# Antibody variants against a bacterial NO VEIN C-terminal domain-containing protein

Target, Protein NO VEIN C-terminal domain-containing protein: MLLTAEKSECEKNQKIIVSRDKGSSCQHRAINDKGQSDVRQYQLDGKLVVDETCCDYLVLNDSTKSAYFIELKGSDIRTAVSQLEVTERRFRAELKGYAMFYRIIAKKMRTHELKSNTVRKFQDKYGAKLQYATEKMEERI

Starting Fv, with heavy (HC) and light (LC) chains each numbered sequentially: VH: QVQLQESGPGLVKPSQTLSLTCSFSGFSKSISNIDAGWIRQPSGKGLEWLAYINFKKKTDYNPSLKSRLTISKDTSKNQVSLKITSVTAADTAVYFCARDHKGFYDYWGQGTLVTVSS VL: DIQMTQSTSSLSASVGDRVTITCRASQRIFSDIAWYQQKPGKAVKLLIYYGYALQSGVPSRFSGSGSGTDYTLTISSLQQEDFATYFCQQSYSKVWTFGQGTKLEIK

Modelled complex:
Amino acid sequence: MLLTAEKSECEKNQKIIVSRDKGSSCQHRAINDKGQSDVRQYQLDGKLVVDETCCDYLVLNDSTKSAYFIELKGSDIRTAVSQLEVTERRFRAELKGYAMFYRIIAKKMRTHELKSNTVRKFQDKYGAKLQYATEKMEERI
Amino acid sequence: QVQLQESGPGLVKPSQTLSLTCSFSGFSKSISNIDAGWIRQPSGKGLEWLAYINFKKKTDYNPSLKSRLTISKDTSKNQVSLKITSVTAADTAVYFCARDHKGFYDYWGQGTLVTVSS
Amino acid sequence: DIQMTQSTSSLSASVGDRVTITCRASQRIFSDIAWYQQKPGKAVKLLIYYGYALQSGVPSRFSGSGSGTDYTLTISSLQQEDFATYFCQQSYSKVWTFGQGTKLEIK
Repeated sequence: MLLTAEKSECEKNQKIIVSRDKGSSCQHRAINDKGQSDVRQYQLDGKLVVDETCCDYLVLNDSTKSAYFIELKGSDIRTAVSQLEVTERRFRAELKGYAMFYRIIAKKMRTHELKSNTVRKFQDKYGAKLQYATEKMEERI
Repeated sequence: QVQLQESGPGLVKPSQTLSLTCSFSGFSKSISNIDAGWIRQPSGKGLEWLAYINFKKKTDYNPSLKSRLTISKDTSKNQVSLKITSVTAADTAVYFCARDHKGFYDYWGQGTLVTVSS
Repeated sequence: DIQMTQSTSSLSASVGDRVTITCRASQRIFSDIAWYQQKPGKAVKLLIYYGYALQSGVPSRFSGSGSGTDYTLTISSLQQEDFATYFCQQSYSKVWTFGQGTKLEIK
């Protein structure tokens, strides 16, 4: 198993879990109200997972059994969705019983990219479980 | 118990290279997964960020000092080091190392005073 | 570079007082701000991260607020151990910068 408590980058009851790279405007902020839930955070690409395609971060709420797959992208949203899907398949067995959520935070959201057939297929497939934001996303988990 | 401890020469002559080491202890995991930085404080003055090194050993430096700074990480010794070349009296300060947690320093060393004097 | 300005360099207050320390960024930093406590001879301590989140082990009398360019650290009921210098720091840009510090003196 790769998703161990020892490898988590956040404290178990951390109140705000921030996923970002230094100097990037793109970030995801997960709010764990009052620290009530057991949470975990993993930096995947280039840290926990080496030499394989994966998304940038994974945030888990172990109390609600919710998994948030997070891609911090500068430009290519189509590649981002593909990376999220590959990452979900890789960890599906370790996350049995978890609800899967997908988050793409991009520096710029171009209208033609959002209306592409590929992105439309993903939105149709995932509905509200797939969400996009420009620069910052904040959500209660 | 997590601790960071700076060590340095105390006194350095002008034009020499200042070398500092930060030792990490009490962490449940290797510093290969830890981001770190160096900050300094001249006597009676504010804090100045110097350098950053991440888990991949990617570095970033304060642009005003970049040509003189080198940060490095030795994961086998759980150490992060800083070198400052061609020091002058303006480099006299207390030097801190700190763990970087997504842009904030959650653990600091107690600092080590370095005096640059002839 | 983003300048962080703490307009008050020194502040006097009594035990039990409510104290507010301010920090202004030269541009919007979107709550990418931390507050630190420094005492002589001791390691610097993180109090508040991301503008308002209390660090583990920090007393609940400390709180942070603000948005845009204007941020505050508040101590709701000052204790004798709160005598220290307080710094803000932004992490929004690649070059991280600190405020000049506010020294809190207890009467």

All structures and binding outcomes here were computed, with no experimental measurements behind them.

## 1. HC H101K

Variant HC H101K showed a predicted gain in affinity and became the parent. The CDR-H3 histidine had only grazed target Glu9 and Gln14, whereas lysine hydrogen-bonded to the Glu9 backbone. A long, positive side chain probably suited this acidic loop, even though HC Asp106 now sat near the like charge of target Glu11.

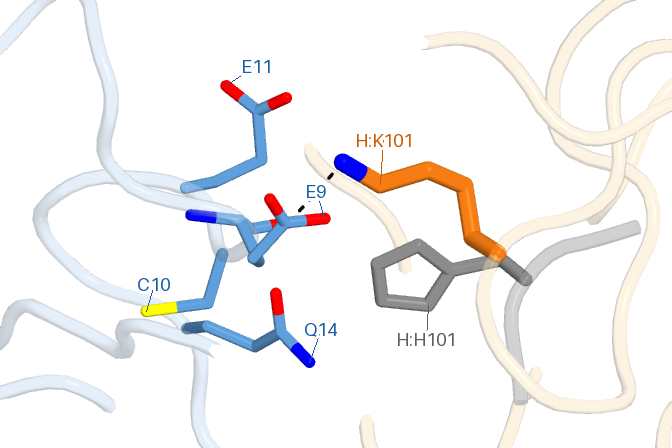
HC H101K, with the old side chain in gray, the new one in orange, and target Glu9, Cys10, Glu11 and Gln14 in blue. Throughout, dashed lines are the polar contacts of just the one model drawn; the text follows the consensus of the predictions, so the two can differ.

## 2. HC K29L and LC L54N

HC K29L with LC L54N tightened the predicted hold on the target, and both were carried forward. In CDR-H1, leucine gave up the lysine's hydrogen bond to the target Ser8 backbone, while LC position 54 in CDR-L2 kept its backbone bond to target Lys15. Neither site explained the gain directly. It may have come from the salt bridges that HC Arg99 and Lys101 now made with target Glu11.

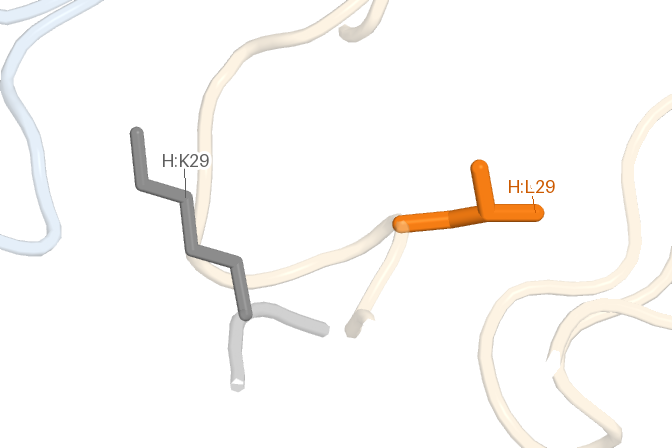
HC K29L, with the old binder laid onto the new pose and no target residue near enough to draw.

## 3. HC S32N and LC S31R

HC S32N with LC S31R kept computed affinity near baseline, so the parent stayed. HC Ser32 had skimmed target Glu6; asparagine hydrogen-bonded to the backbone of Glu6, Lys7 and Ser8. In CDR-L1, arginine found no steady partner where serine had brushed target Arg29. The HC Lys101 salt bridge to target Glu11 disappeared, perhaps offsetting the new bonds.

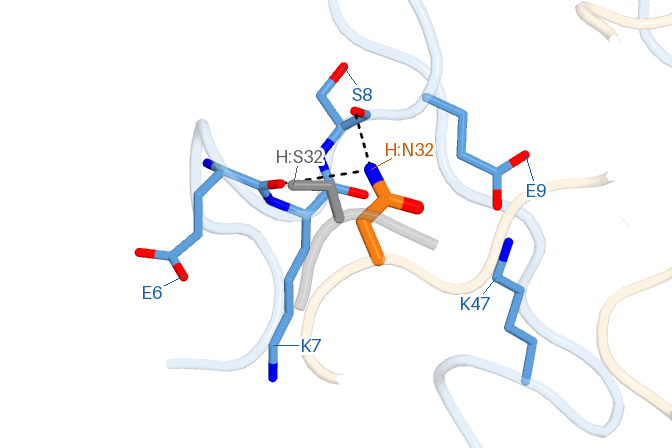
HC S32N with target Glu6, Lys7, Ser8, Glu9 and Lys47.

## 4. LC S91G

Variant LC S91G gave a predicted loss in affinity and was dropped. The backbone hydrogen bond from this CDR-L3 position to target Arg20 survived, so the local contacts did not explain the result. Glycine may have made the loop too flexible. Farther away, HC Lys101 lost its salt bridge to target Glu11.

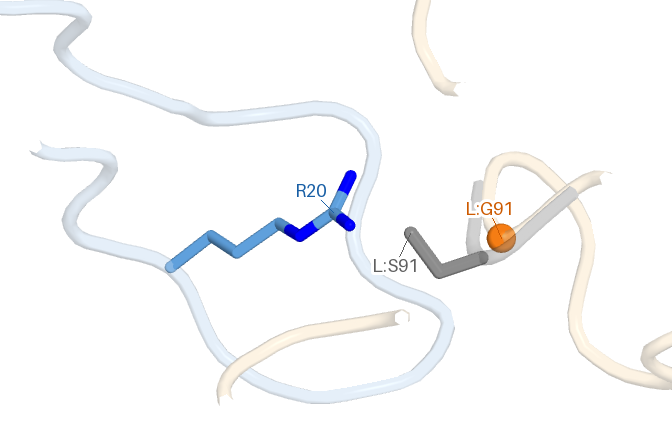
LC S91G beside target Arg20.

## 5. HC F55W and HC K102Q

HC F55W with HC K102Q left the modelled grip far looser than the parent's, and neither was kept. In CDR-H2, tryptophan retained the phenylalanine's contact with target Lys47 and also reached Gln43 and Gly46. In CDR-H3, Lys102 had formed a salt bridge with target Glu9, hydrogen-bonded to Gln43 and lain against Gln41 and Tyr57. Glutamine managed only a backbone bond to target Arg20, making it the likelier cause.

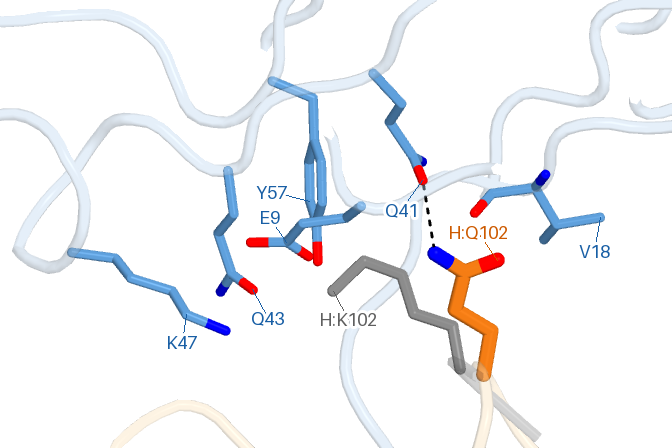
HC K102Q among target Glu9, Val18, Gln41, Gln43, Lys47 and Tyr57.

## 6. HC K102Q and LC K94T

Relative to the parent, HC K102Q with LC K94T sharply lowered predicted affinity and was set aside. The CDR-L3 threonine preserved the backbone bond to target Lys22 and added contact with Gly23. HC Gln102 again lost the lysine's interactions, and HC Arg99 and Lys101 lost their salt bridges to target Glu11. A second large loss with this replacement suggested that HC Lys102 anchored CDR-H3, although it was never changed alone.

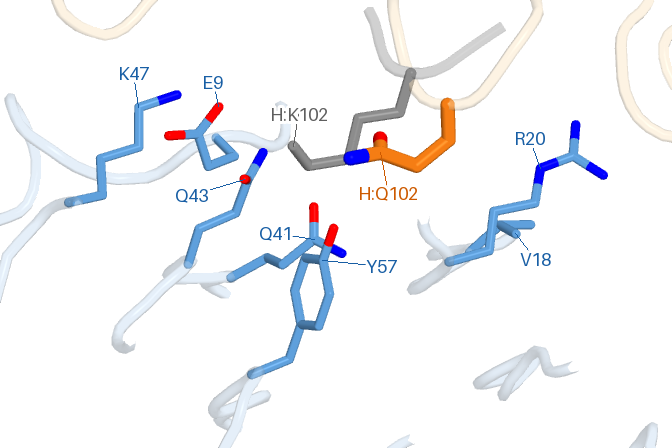
HC K102Q with target Glu9, Val18, Arg20, Gln41, Gln43, Lys47 and Tyr57.

## 7. HC N33E and LC N54L

The variant carrying HC N33E and LC N54L showed a computed loss in affinity, and the parent stood. The CDR-H1 glutamate kept the asparagine's contacts with target Lys47 and gained a salt bridge to Lys7, but no longer met Glu9. LC Leu54 lost the backbone bond to target Lys15. Added negative charge near the acidic loop may have been costly, but the two effects could not be separated.

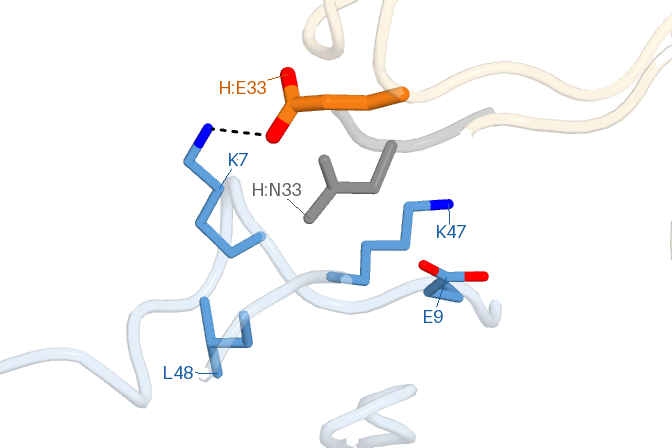
HC N33E with target Lys7, Glu9, Lys47 and Leu48.

## 8. HC D35G and LC Y49F

HC D35G with LC Y49F made the predicted hold much weaker and was discarded. The variant could not be placed reliably on the target, so its contacts were unknown. In the parent, framework residue LC Tyr49 rested against target Gln14 and Ile16 and hydrogen-bonded to the Lys15 backbone, presumably through the hydroxyl that phenylalanine lacks. HC Asp35 had no stable target contact but may have supported the shape of CDR-H1.

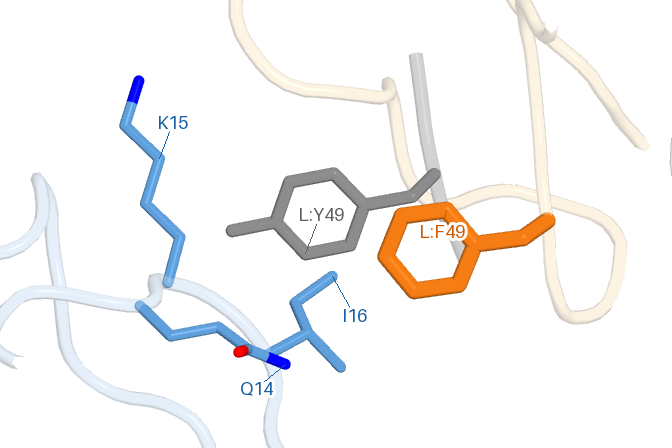
LC Y49F with target Gln14, Lys15 and Ile16.

## 9. HC K56E and LC K94Y

Against the parent, HC K56E with LC K94Y greatly reduced expected affinity, and neither was retained. HC Lys56 in CDR-H2 had lightly touched target Gly46, and LC Lys94 had made a backbone bond to target Lys22. Those modest contacts did not explain so large a loss, and the new pose was too uncertain to interpret. Either the charge reversal or the bulky ring could have contributed.

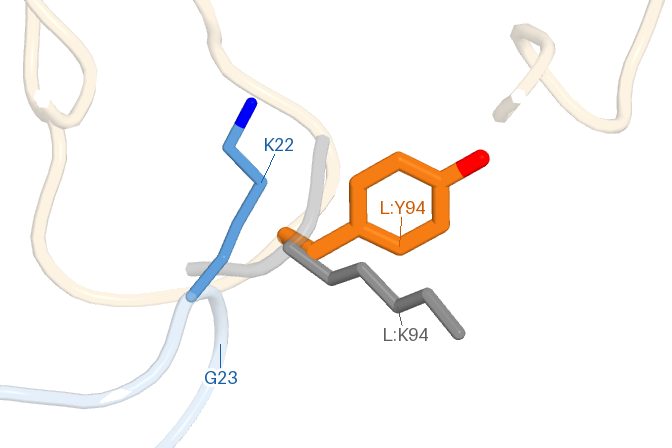
LC K94Y with target Lys22 and Gly23.

## 10. HC I34R and LC W96Y

The variant combining HC I34R and LC W96Y brought a predicted gain in affinity and became the parent. The CDR-H1 isoleucine had scarcely reached target Glu9 and Lys47. Arginine formed a salt bridge with target Glu9, which HC Lys102 gave up, and hydrogen-bonded to the target backbone at Ser8 and Glu9. In CDR-L3, tyrosine leaned on target Lys22 as tryptophan had. Arginine's fit to the acidic loop seemed the likelier benefit, though neither replacement was tested alone.

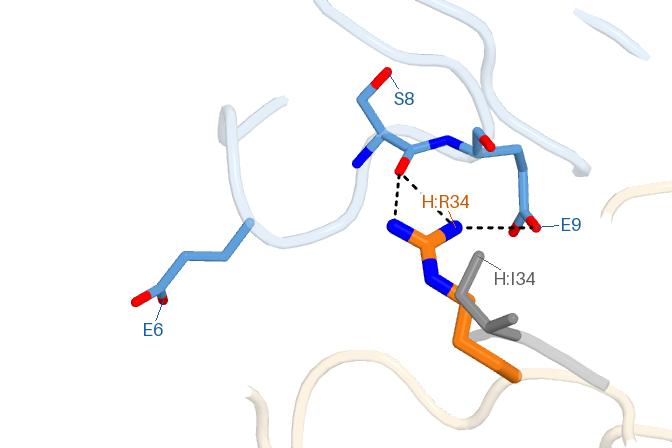
HC I34R with target Glu6, Ser8 and Glu9.

## 11. LC D32Y and LC Y50F

LC D32Y with LC Y50F loosened the modelled hold, leaving the parent in place. Asp32 in CDR-L1 had formed salt bridges with target Arg20 and Arg29. Tyrosine kept its hydrogen bond to target Gln27 and lay against Val18 and Arg20, but this packing probably could not replace the charge pairing. In CDR-L2, Phe50 still covered target Ile16 and Val18, and touched Arg29 without the former backbone bond. The HC salt bridges to target Glu11 also disappeared.

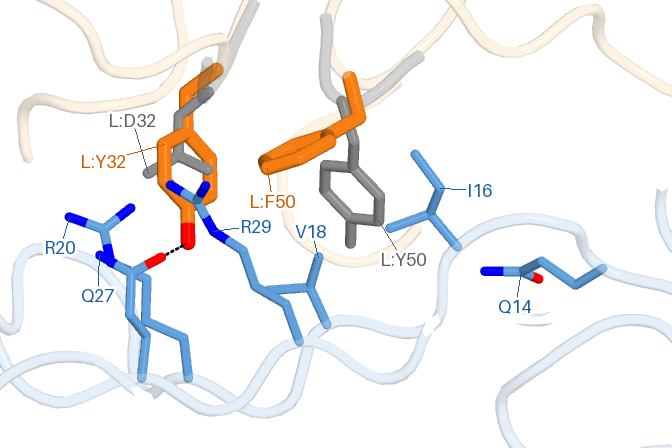
LC D32Y and LC Y50F with target Gln14, Ile16, Val18, Arg20, Gln27 and Arg29.

## 12. LC N54I

LC N54I kept predicted affinity at about the parent's level and was not adopted. Isoleucine made the same backbone hydrogen bond to target Lys15 as asparagine, and no other contacts changed. A bond through the main chain would explain why such different side chains served about equally here.

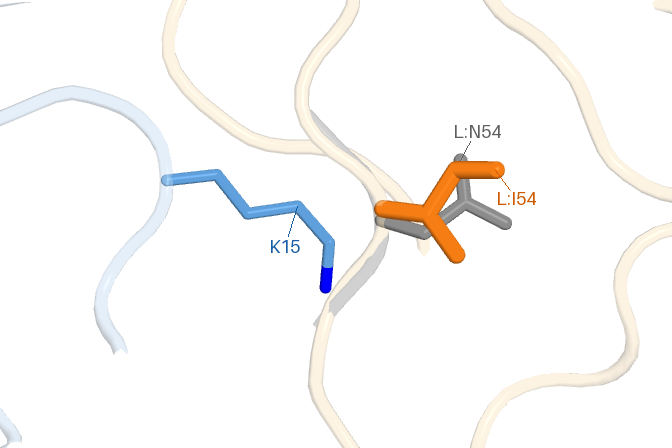
LC N54I beside target Lys15.

## 13. HC F55W and LC S31E

The variant with HC F55W and LC S31E showed essentially no change in computed affinity, so the parent remained. Tryptophan covered target Gly46 and Lys47 but lost the phenylalanine's contact with Gln43. LC Glu31 turned a glancing contact into salt bridges with target Arg29 and Lys136, possibly offset by repulsion from target Glu138. The apparent tolerance of HC F55W further implicated HC K102Q in variant 5.

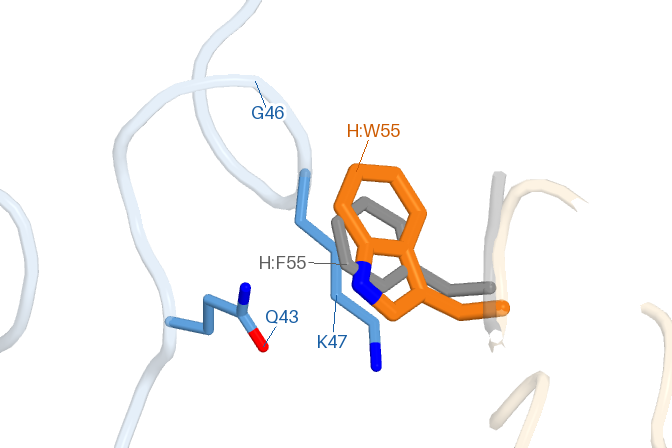
HC F55W with target Gln43, Gly46 and Lys47.

## 14. HC S32G and LC Y52V

HC S32G with LC Y52V left the predicted hold much as it was, and neither was carried forward. Glycine lost the serine's hydrogen bond to the target Glu6 backbone, and the CDR-L2 valine hardly reached target Ile16, where tyrosine had rested. These contacts may have mattered little, or the restored salt bridge between HC Lys102 and target Glu9 may have compensated.

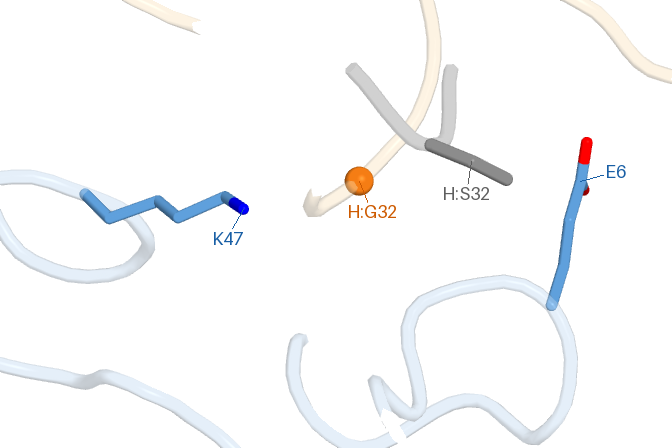
HC S32G with target Glu6 and Lys47.

## 15. LC S31P and LC Y50L

Compared with the parent, LC S31P with LC Y50L lowered modelled affinity and was dropped. Proline, like serine, only brushed target Arg29. Leucine kept contact with target Ile16 and Val18 but lost the backbone bond to Arg29, as phenylalanine had. Tyrosine may have fitted this strand surface better, or proline may have strained CDR-L1 beside LC Asp32.

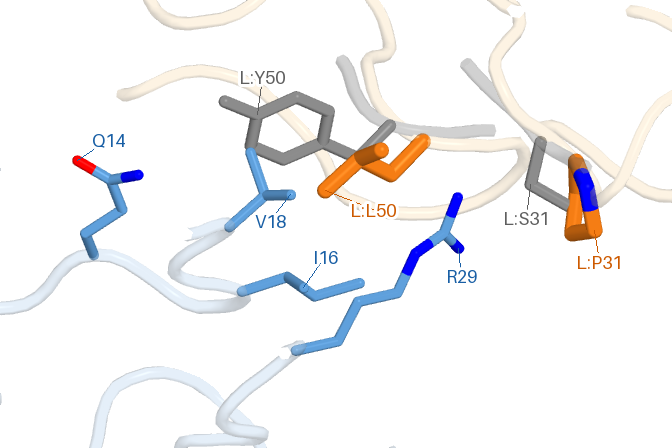
LC Y50L and LC S31P with target Gln14, Ile16, Val18 and Arg29.

## 16. HC R34A and LC D32G

The variant pairing HC R34A and LC D32G showed a large predicted loss in affinity and was not kept. Neither small residue held a steady target contact. Alanine gave up the arginine's bonds to target Ser8 and Glu9, and glycine gave up the aspartate's bonds to target Arg20, Gln27 and Arg29. Removing charge pairing on both chains probably explained the size of the loss, though each one's share was unknown.

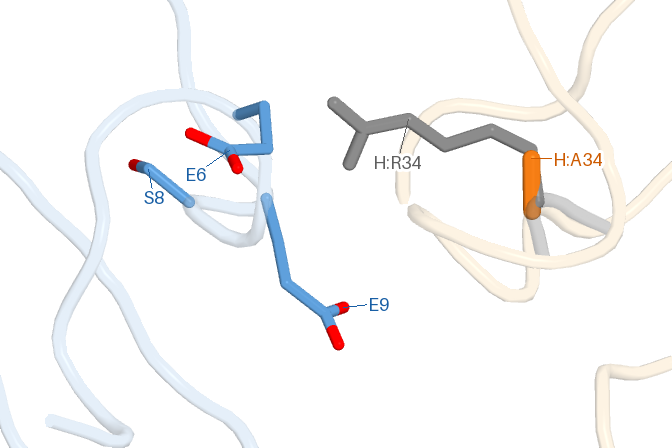
HC R34A with target Glu6, Ser8 and Glu9.

## The final design and what the target favored

Variant 10 was the best overall, with predicted binding far stronger than the start's. It carried HC K29L, I34R and H101K together with LC L54N and W96Y.

Final sequence: VH: QVQLQESGPGLVKPSQTLSLTCSFSGFSLSISNRDAGWIRQPSGKGLEWLAYINFKKKTDYNPSLKSRLTISKDTSKNQVSLKITSVTAADTAVYFCARDKKGFYDYWGQGTLVTVSS VL: DIQMTQSTSSLSASVGDRVTITCRASQRIFSDIAWYQQKPGKAVKLLIYYGYANQSGVPSRFSGSGSGTDYTLTISSLQQEDFATYFCQQSYSKVYTFGQGTKLEIK

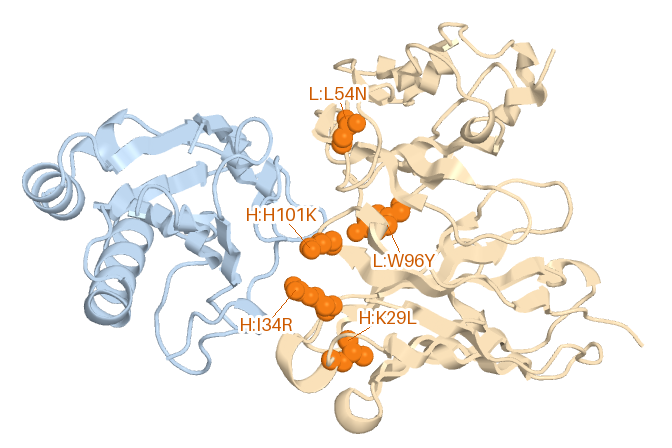
The final complex, with the target in pale blue, the binder in pale orange and side chains that differ from the start as orange spheres.

The predictions favored complementary charge on two target patches. The acidic loop bearing Glu9 and Glu11 suited long, positive side chains: HC Arg34, Arg99, Lys101 and Lys102, the last also reaching target Gln41, Gln43 and Tyr57. The basic patch of target Arg20 and Arg29 suited a carboxylate at LC position 32.

Aromatic residues supplied much of the remaining packing. Tyrosine appeared preferable at LC positions 49 and 50, along target Gln14 to Val18. HC position 55 accepted phenylalanine or tryptophan, and LC position 96 accepted tryptophan or tyrosine. HC position 32 and LC positions 52 and 54 also allowed some variation.

The predictions argued against neutralizing HC Lys102, removing the charges of HC Arg34 and LC Asp32, or placing glycine at LC position 91. Replacements at HC positions 33, 35 and 56 and LC position 94 also warranted caution, though they were tried only in pairs. Overall, the models favored preserving the central charge pairs over adding contacts around them.